User: What surface of the target does this antibody cover?

Expert: Mainly a helical stretch and the loop leading into it, where acidic side chains sit among small and aliphatic ones. The target is 50S ribosomal protein L11 methyltransferase from a Chloroflexota bacterium, possibly just one domain of it. All structures and binding outcomes here are predicted, not measured.

User: These are the sequences, numbered sequentially along each chain.

Target: MKIDLYIARGDAIAEDALTVIAEGASSAGLDDAAIETIEVASDDEARALRCLGSPTIRVEGLDIEYGEREPPETTSGDRYYSTPEGWRRLPTAGMVAFAIRETRARLGGGS

Starting antibody Fv: VH: QVQLVQSGAELKKPGSSVKVSCKASGYNIKLHPMNWVKQAPGQGLEWIGRIFALLGSTHYNQDFKDKATLTVDKSTNTAYMELSSLRSEDTAVYYCARKQYGALSDWGQGTLVTVSS VL: DIQMTQSPSTLSASVGDRVTITCKASENVGSYLSWYQQKPGKAPKLLIYGASNLYTGVPSRFSGSGSGTDFTLTISSLQPDDFATYYCGQSNSYPLTFGQGTKVEVK

Folding the sequences together gives this model.
């Protein structure tokens, strides 16, 4: 299962984002998840990569928040997630785990 | 509960080396950057570097890149810092600290390294 | 490197006082600012992360504010347990850097 992390160039959140993804994957039973970090250097690159802000996280190509219903707007700027603690620059590990479980069910349950 | 337990105090001669251990429990050391911090007697905090085993990468403070070497043993959940070519100005307490939430959230108890002739 | 300047260096206070410590970064660090407490012979403890988020188990009398370059730690009503040295630290860029510390001592 592939996980892609989109991070604006120089965004200090990158290491915390990787930790949250790895914690979520571990809690969803996904051993040694393949996490690819994609640097986004400009708004033009954000448009080309469909970056919804830094950090953007996709599991098998689907955004963990929006799934197949991604908004058309792109940016290399800061992204915020609605969490139980309020708006944060990171999703919870639980949000990541949920996206992984939903993806596993879709791929395994397609029969 | 997260806990970082460091190896004991060391008394060293100038020119020798020392390896300080930092054993983690309550989490997988691979998942969070492990940082090392120096505190000389009566002084503030100075960041040495960090190792992020998830990425297989290290970052050193330029002042320490020829002094310190950071490693992780994932099988024992233990981080190490080796200081080489010890001098009297290396006398300090050395801390390991886990980075979480953009901050050093959990600290070891510290290891006093004394370098004397 | 980003320099972190704390003020004051030493502060004399009594139990019940409102204590304010400031931290100034030489460059914009956004909200990547943390506050730590250290007592003699002990490791630092995280109090505040992300400029204003209270770390788990930290008493609610501690609060942090600010963004960019100017940050404040406030202790609303100083308790005997709060006599210690306080450090700010930034994690916006490597190397991580700390303020020189503020010693809060009994009046």
């Amino acid at each position: 299962m592939k996980i892609d992390l989109y991070i604006a160039r120089g965004d200090a959140i990158a290491e915390d984002a990787l930790t949250v993804i790895a914690e979520g994957a571990s809690s969803a039973g996904l051993d040694d998840a393949a996490i690819e970090t994609i640097e986004v250097a400009s708004d033009d690159e954000a448009r080309a990569l469909r970056c919804l802000g830094s950090p953007t996280i996709r599991v098998e190509g689907l955004d963990i928040e929006y799934g197949e219903r991604e908004p058309p707007e792109t940016t290399s700027g800061d992204r915020y997630y609605s969490t139980p603690e309020g708006w944060r620059r990171l999703p919870t590990a639980g949000m990541v785990a949920f996206a992984i479980r939903e993806t596993r069910a879709r791929l395994g349950g397609g029969s | 509960q997260v806990q970082l337990v460091q190896s004991g105090a060391e008394l060293k001669k100038p020119g020798s080396s020392v390896k300080v251990s930092c054993k983690a429990s309550g989490y997988n050391i691979k998942l969070h950057p492990m940082n090392w911090v120096k505190q000389a007697p009566g002084q503030g905090l100075e960041w040495i570097g960090r190792i992020f085993a998830l990425l297989g990468s290290t970052h050193y403070n330029q002042d320490f890149k020829d002094k310190a070497t950071l490693t992780v043993d994932k099988s024992t959940n233990t981080a190490y810092m080796e200081l080489s070519s010890l001098r009297s100005e290396d006398t300090a307490v050395y801390y390991c600290a886990r980075k979480q939430y953009g901050a050093l959230s959990d600290w070891g108890q510290g290891t006093l390294v004394t370098v004397s002739s | 490197d980003i320099q972190m300047t704390q003020s004051p260096s030493t502060l004399s206070a009594s139990v019940g006082d409102r204590v304010t410590i400031t931290c100034k970064a030489s460059e914009n660090v956004g909200s990547y600012l943390s506050w730590y407490q250290q007592k003699p012979g002990k490791a630092p403890k995280l109090l505040i992360y992300g400029a204003s988020n209270l770390y788990t188990g930290v008493p609610s009398r501690f609060s942090g504010s600010g963004s960019g370059t100017d940050f404040t730690l406030t202790i609303s009503s100083l308790q005997p347990d709060d006599f210690a040295t306080y450090y700010c630290g930034q994690s916006n860029s490597y190397p991580l850097t700390f303020g020189q510390g503020t010693k809060v001592e009994v009046k």

Where do they meet?

Expert: Target Glu15 forms salt bridges with heavy Arg50 and Lys99 and a hydrogen bond with light Tyr94. Heavy Leu54 and Leu55 cover target Leu18, while light Tyr32 lies over target Ala12 and Ile13. Each step is compared with the incumbent, the best design so far.

User: Categorise proline in place of light Asn92: affinity-enhancing, reducing or neutral?

Expert: Strongly affinity-reducing, by prediction. Asn92, in CDR-L3, only grazes target Ala12, yet with proline no reliable bound arrangement emerges. Proline may distort the loop, but there are no dependable new contacts to judge from.

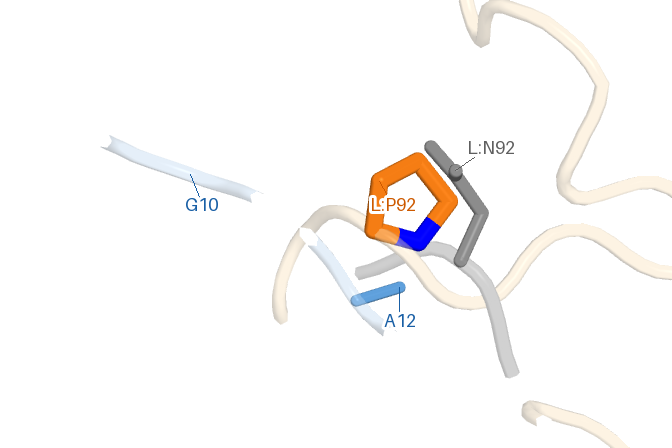
Proline in place of light Asn92 near target Gly10 and Ala12, with the old side chain gray, the new one orange and target residues blue. Dashes in these pictures mark polar contacts in a single prediction; the discussion ignores those that don't recur across predictions.

User: If we introduce leucine in place of light Asn92, should we expect improvement?

Expert: No, expect a steep decline. The faint contact with target Ala12 again gives way to an uncertain complex. Since leucine lacks proline's backbone restrictions, the shared problem may be losing asparagine, perhaps because it supports the loop's shape.

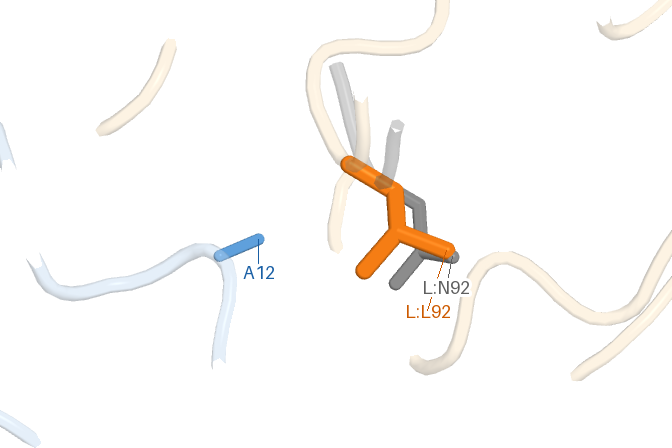
Leucine in place of light Asn92, with target Ala12.

User: Say whether aspartate in place of light Ser91 hurts or helps binding.

Expert: It hurts badly in the prediction. This CDR-L3 serine just brushes target Ala12, whereas aspartate brings a negative charge close to target Asp16. Repulsion between the carboxylates is the likely cost.

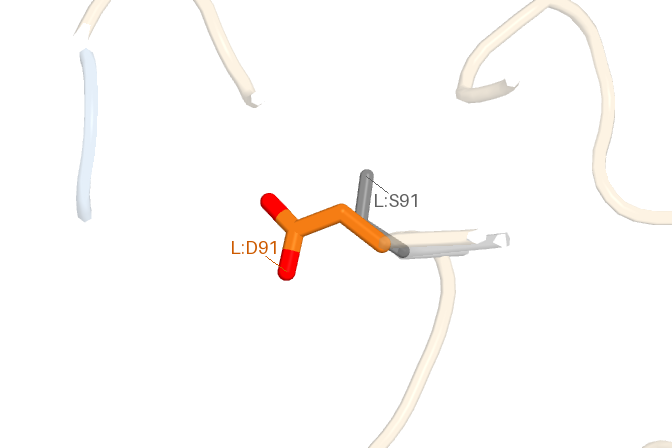
Aspartate in place of light Ser91, with no target residue near enough to draw.

User: How would binding shift with lysine in place of light Tyr94?

Expert: It would probably not shift. This CDR-L3 position trades a hydrogen bond with target Glu15 for a salt bridge to it. Glu15 already has two positive partners, so another may add little. The starting design remains the incumbent.

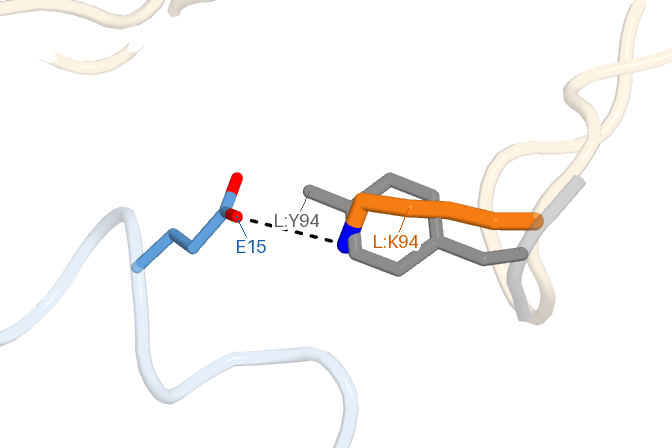
Lysine in place of light Tyr94, with target Glu15.

User: Would lysine in place of light Gly30 help or hurt the interaction?

Expert: Help, according to the prediction. Glycine in CDR-L1 has no steady target contact, but lysine reaches target Asp78 and forms a salt bridge. That attraction apparently outweighs its closeness to the positive target Arg89. This design becomes the incumbent.

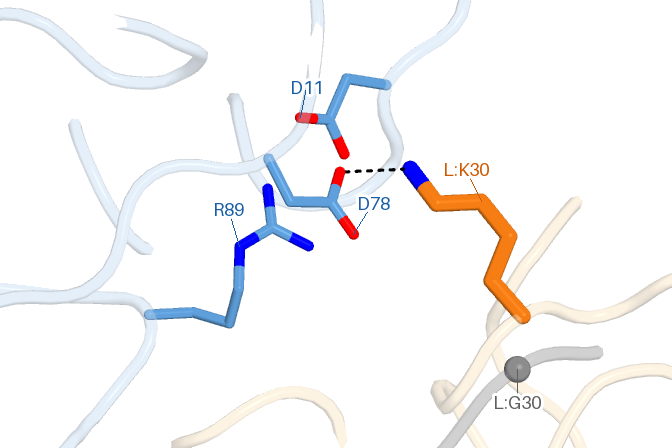
Lysine in place of light Gly30, with target Asp11, Asp78 and Arg89.

User: Would arginine in place of light Tyr32 disrupt binding?

Expert: Yes, severe disruption is predicted. The CDR-L1 tyrosine rests against target Ala12 and Ile13 and hydrogen-bonds to target Asp11, Arg89 and the Ile13 backbone. Arginine retains the packing and gains a salt bridge with target Asp16, but loses those hydrogen bonds. A flexible, charged chain may be a poor replacement for a flat ring here.

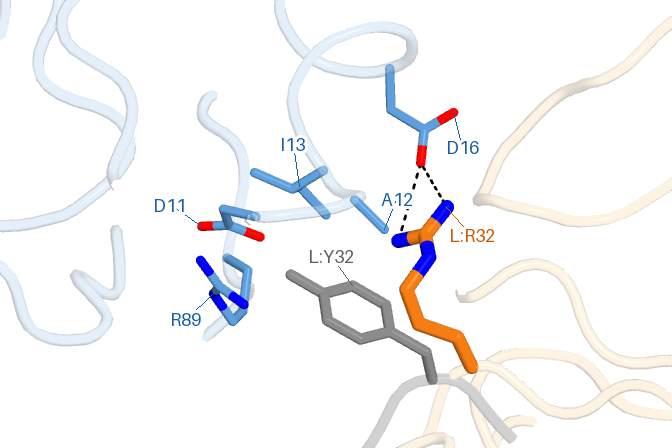
Arginine in place of light Tyr32, with target Asp11, Ala12, Ile13, Asp16 and Arg89.

User: How would you categorise isoleucine in place of heavy Leu54?

Expert: Affinity-reducing, as modelled. Leucine in CDR-H2 nestles against target Leu18 and Ala22, while isoleucine only skims Ala22. Heavy Phe52 picks up contact with Leu18, apparently without compensating. Branching nearer the backbone probably fits this patch less well.

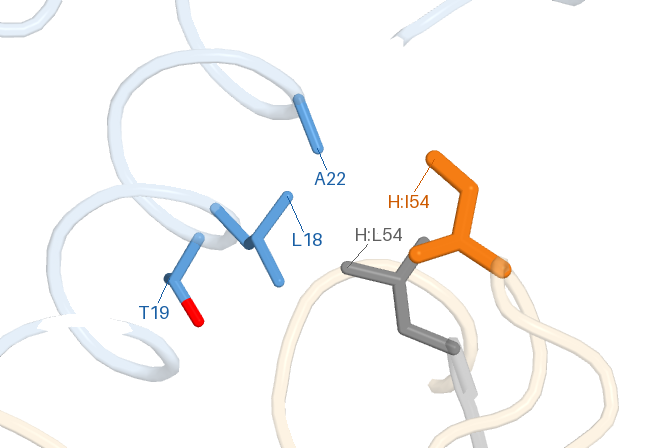
Isoleucine in place of heavy Leu54, with target Leu18, Thr19 and Ala22.

User: With aspartate in place of light Tyr32, should we expect the binder to improve?

Expert: No, expect a large decline. Tyrosine's hydrogen bonds and its packing on target Ile13 disappear, leaving a glancing contact with target Ala12. Aspartate seems too short and polar to cover this nonpolar spot.

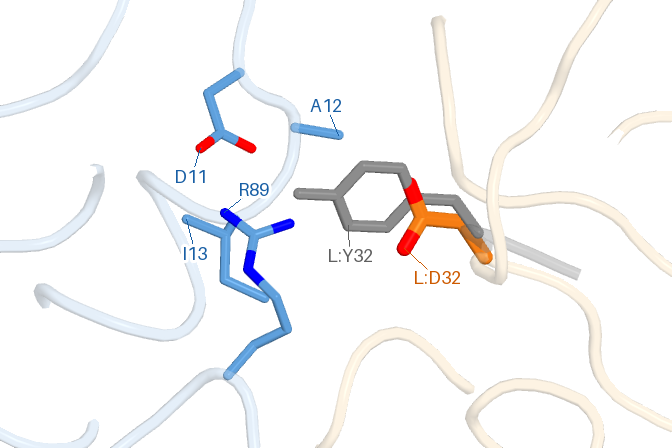
Aspartate in place of light Tyr32, with target Asp11, Ala12, Ile13 and Arg89.

User: Does leucine in place of heavy Pro33 hurt or help?

Expert: It is predicted to hurt. Both residues lean on target Glu15 from CDR-H1, but the neighbours rearrange. Heavy Lys99 switches its salt bridge from Glu15 to target Asp16, and heavy Leu54 and Leu55 lose target Leu18 as heavy Phe52 gains it. Those shifts may explain the decline.

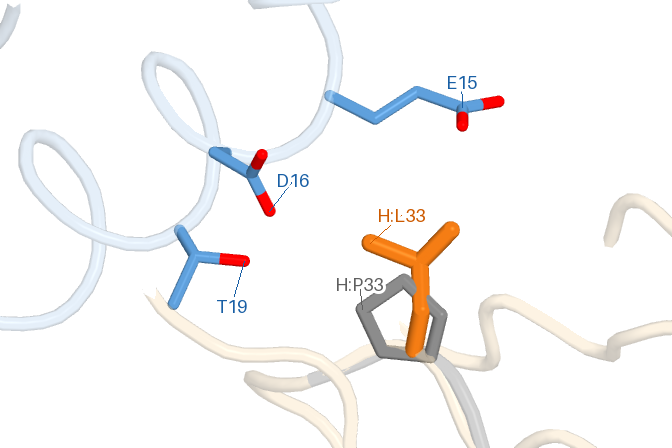
Leucine in place of heavy Pro33, with target Glu15, Asp16 and Thr19.

User: How would binding shift if the antibody takes on phenylalanine in place of light Tyr32?

Expert: It would probably strengthen. The ring still covers target Ala12 and Ile13, the hydrogen bonds vanish, and heavy Phe52 gains contact with target Leu18. Those bonds are evidently dispensable, which suggests that arginine and aspartate suffer from losing the ring or adding charge. Phe32 joins Lys30 in the incumbent's light chain.

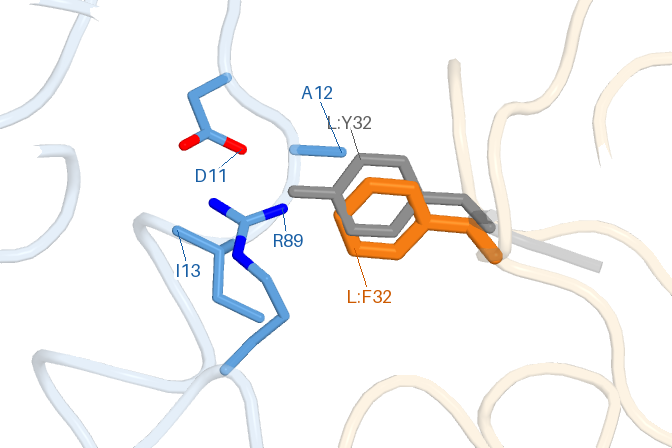
Phenylalanine in place of light Tyr32, with target Asp11, Ala12, Ile13 and Arg89.

User: Would isoleucine in place of light Val29 help or hurt?

Expert: Neither, really, in the prediction. This CDR-L1 position makes no lasting target contact with either side chain. Heavy Phe52 loses its contact with target Leu18 at no evident cost, and the incumbent keeps valine.

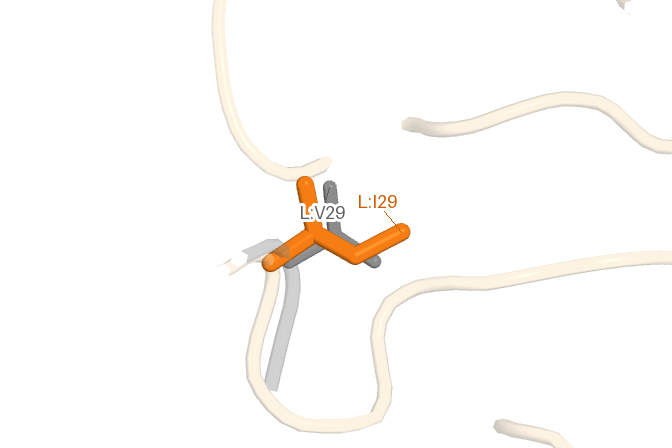
Isoleucine in place of light Val29, with no target residue within drawing range.

User: Would leucine in place of heavy Lys99 disrupt binding?

Expert: Yes, modelled binding falls sharply. The CDR-H3 salt bridge with target Glu15 is gone, and leucine hardly reaches target Asp16. Heavy Tyr101 gains a backbone hydrogen bond to Asp16, but packing is lost between heavy Phe52 and target Leu18, light Asn53 and target Arg88, and light Tyr94 and Glu15. The positive charge appears to anchor the surrounding interface.

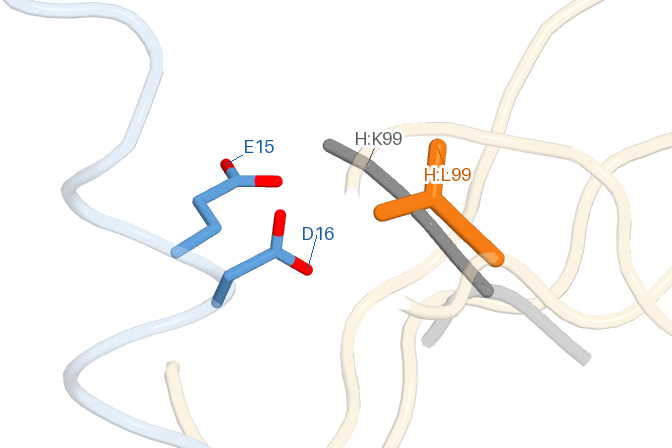
Leucine in place of heavy Lys99, with target Glu15 and Asp16.

User: Categorise phenylalanine in place of heavy Pro33.

Expert: Affinity-enhancing, by prediction. In the incumbent, proline only grazes target Glu15 and Thr19, whereas phenylalanine packs against Glu15 and target Leu18. Heavy Leu31 gains target Ser26 while losing target Glu23 and its backbone hydrogen bond to Thr19, and heavy Phe52 leaves Glu15. Reaching Leu18, which leucine at position 33 does not, may be the ring's advantage. The substitution enters the incumbent.

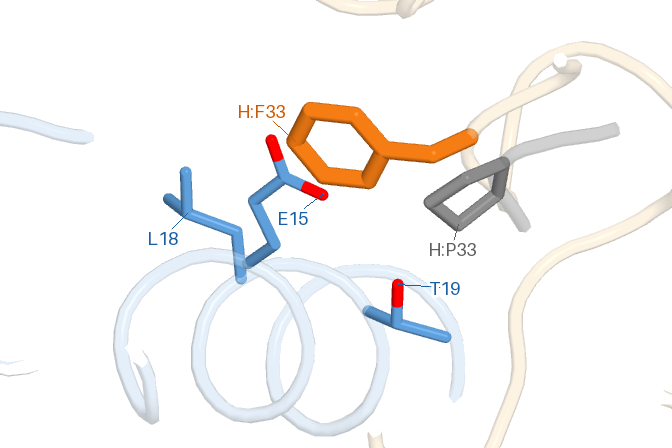
Phenylalanine in place of heavy Pro33, with target Glu15, Leu18 and Thr19.

User: If we introduce tryptophan in place of light Tyr94, should we expect improvement?

Expert: No, expect no meaningful change. The hydrogen bond to target Glu15 gives way to a marginal contact. Together with the lysine result, this suggests a tolerant position whose hydrogen bond contributes little. Tyrosine stays.

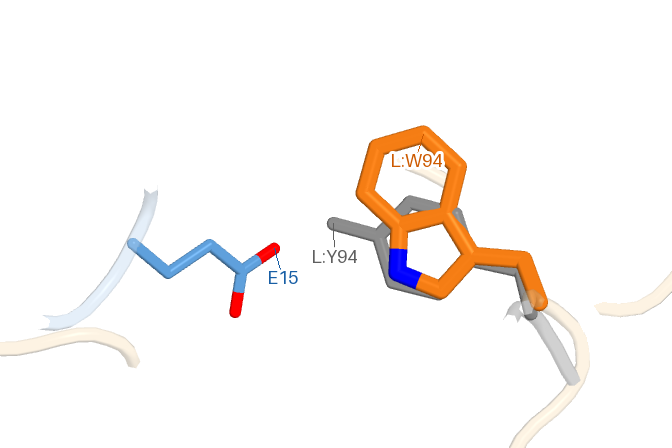
Tryptophan in place of light Tyr94, with target Glu15.

User: Say whether aspartate in place of heavy Gly102 hurts or helps.

Expert: It hurts greatly, as computed. The CDR-H3 backbone keeps its hydrogen bond to target Asp16, but now holds a carboxylate beside that acidic residue. As at light position 91, repulsion is the likely explanation.

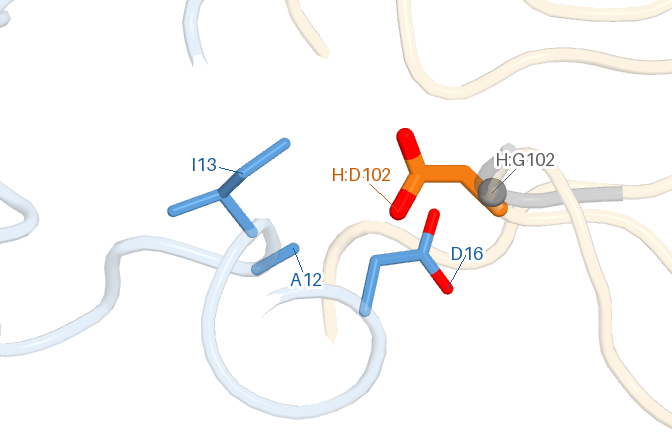
Aspartate in place of heavy Gly102, with target Ala12, Ile13 and Asp16.

User: How would binding shift with aspartate in place of heavy Phe52?

Expert: It would likely weaken drastically. The CDR-H2 ring sits against target Leu18, and with aspartate the complex has no trustworthy predicted arrangement. Putting a charge into this hydrophobic cluster plausibly destabilises it.

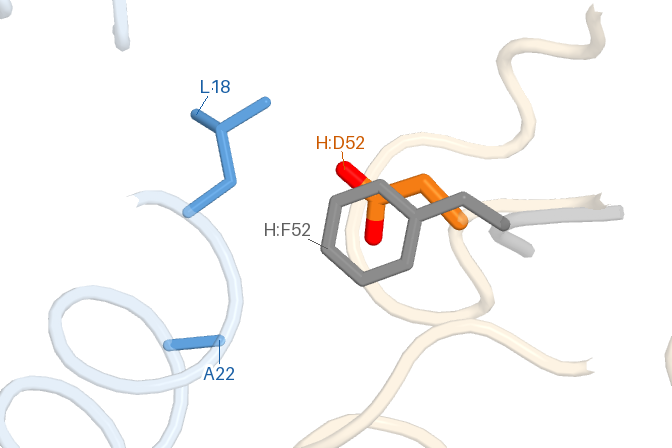
Aspartate in place of heavy Phe52, with target Leu18 and Ala22.

User: Would alanine in place of heavy Leu31 help or hurt the interaction?

Expert: Hurt, the prediction says. This CDR-H1 leucine spans target Ala22 and Ser26, a helical turn apart. Alanine reaches only Ala22, so the reduced coverage probably accounts for the decline. The incumbent keeps leucine.

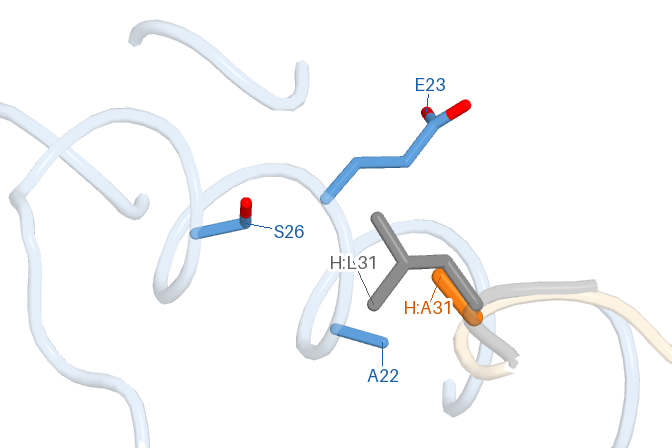
Alanine in place of heavy Leu31, with target Ala22, Glu23 and Ser26.

User: Which design comes out best overall?

Expert: The one with lysine in place of light Gly30, phenylalanine in place of light Tyr32 and phenylalanine in place of heavy Pro33. It is predicted to bind far better than the start, with a confidently modelled interface.

Its sequences are: VH: QVQLVQSGAELKKPGSSVKVSCKASGYNIKLHFMNWVKQAPGQGLEWIGRIFALLGSTHYNQDFKDKATLTVDKSTNTAYMELSSLRSEDTAVYYCARKQYGALSDWGQGTLVTVSS VL: DIQMTQSPSTLSASVGDRVTITCKASENVKSFLSWYQQKPGKAPKLLIYGASNLYTGVPSRFSGSGSGTDFTLTISSLQPDDFATYYCGQSNSYPLTFGQGTKVEVK

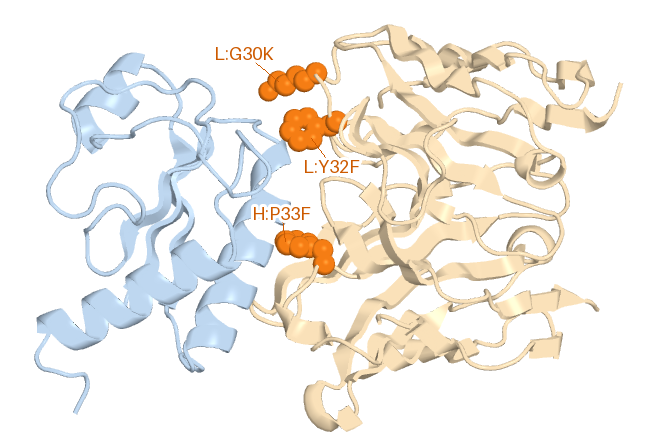
The whole final complex, with the target pale blue, the binder pale orange and side chains that differ from the start as orange spheres.

User: What does this target want from a binder?

Expert: The predictions favor positive charge at target Glu15, flanked by hydrophobic packing. Heavy Lys99 and Arg50 supply that charge, though only Lys99 is tested. Aromatic rings suit heavy positions 33 and 52, against target Leu18, and light position 32, over target Ala12 and Ile13, where phenylalanine beats tyrosine. Leucines at heavy 31 and 54 cover the helix around target Ala22.

They also favor lysine at light 30, although its salt bridge with target Asp78 is not among the final model's main contacts. Light positions 29 and 94 tolerate the substitutions tried, without gain.

The predictions argue against acidic side chains near target Asp16, so heavy Gly102 and light Ser91 are best kept. They also argue against replacing light Asn92, shortening heavy Leu31, or trading the rings at light 32 and heavy 52 for charged side chains.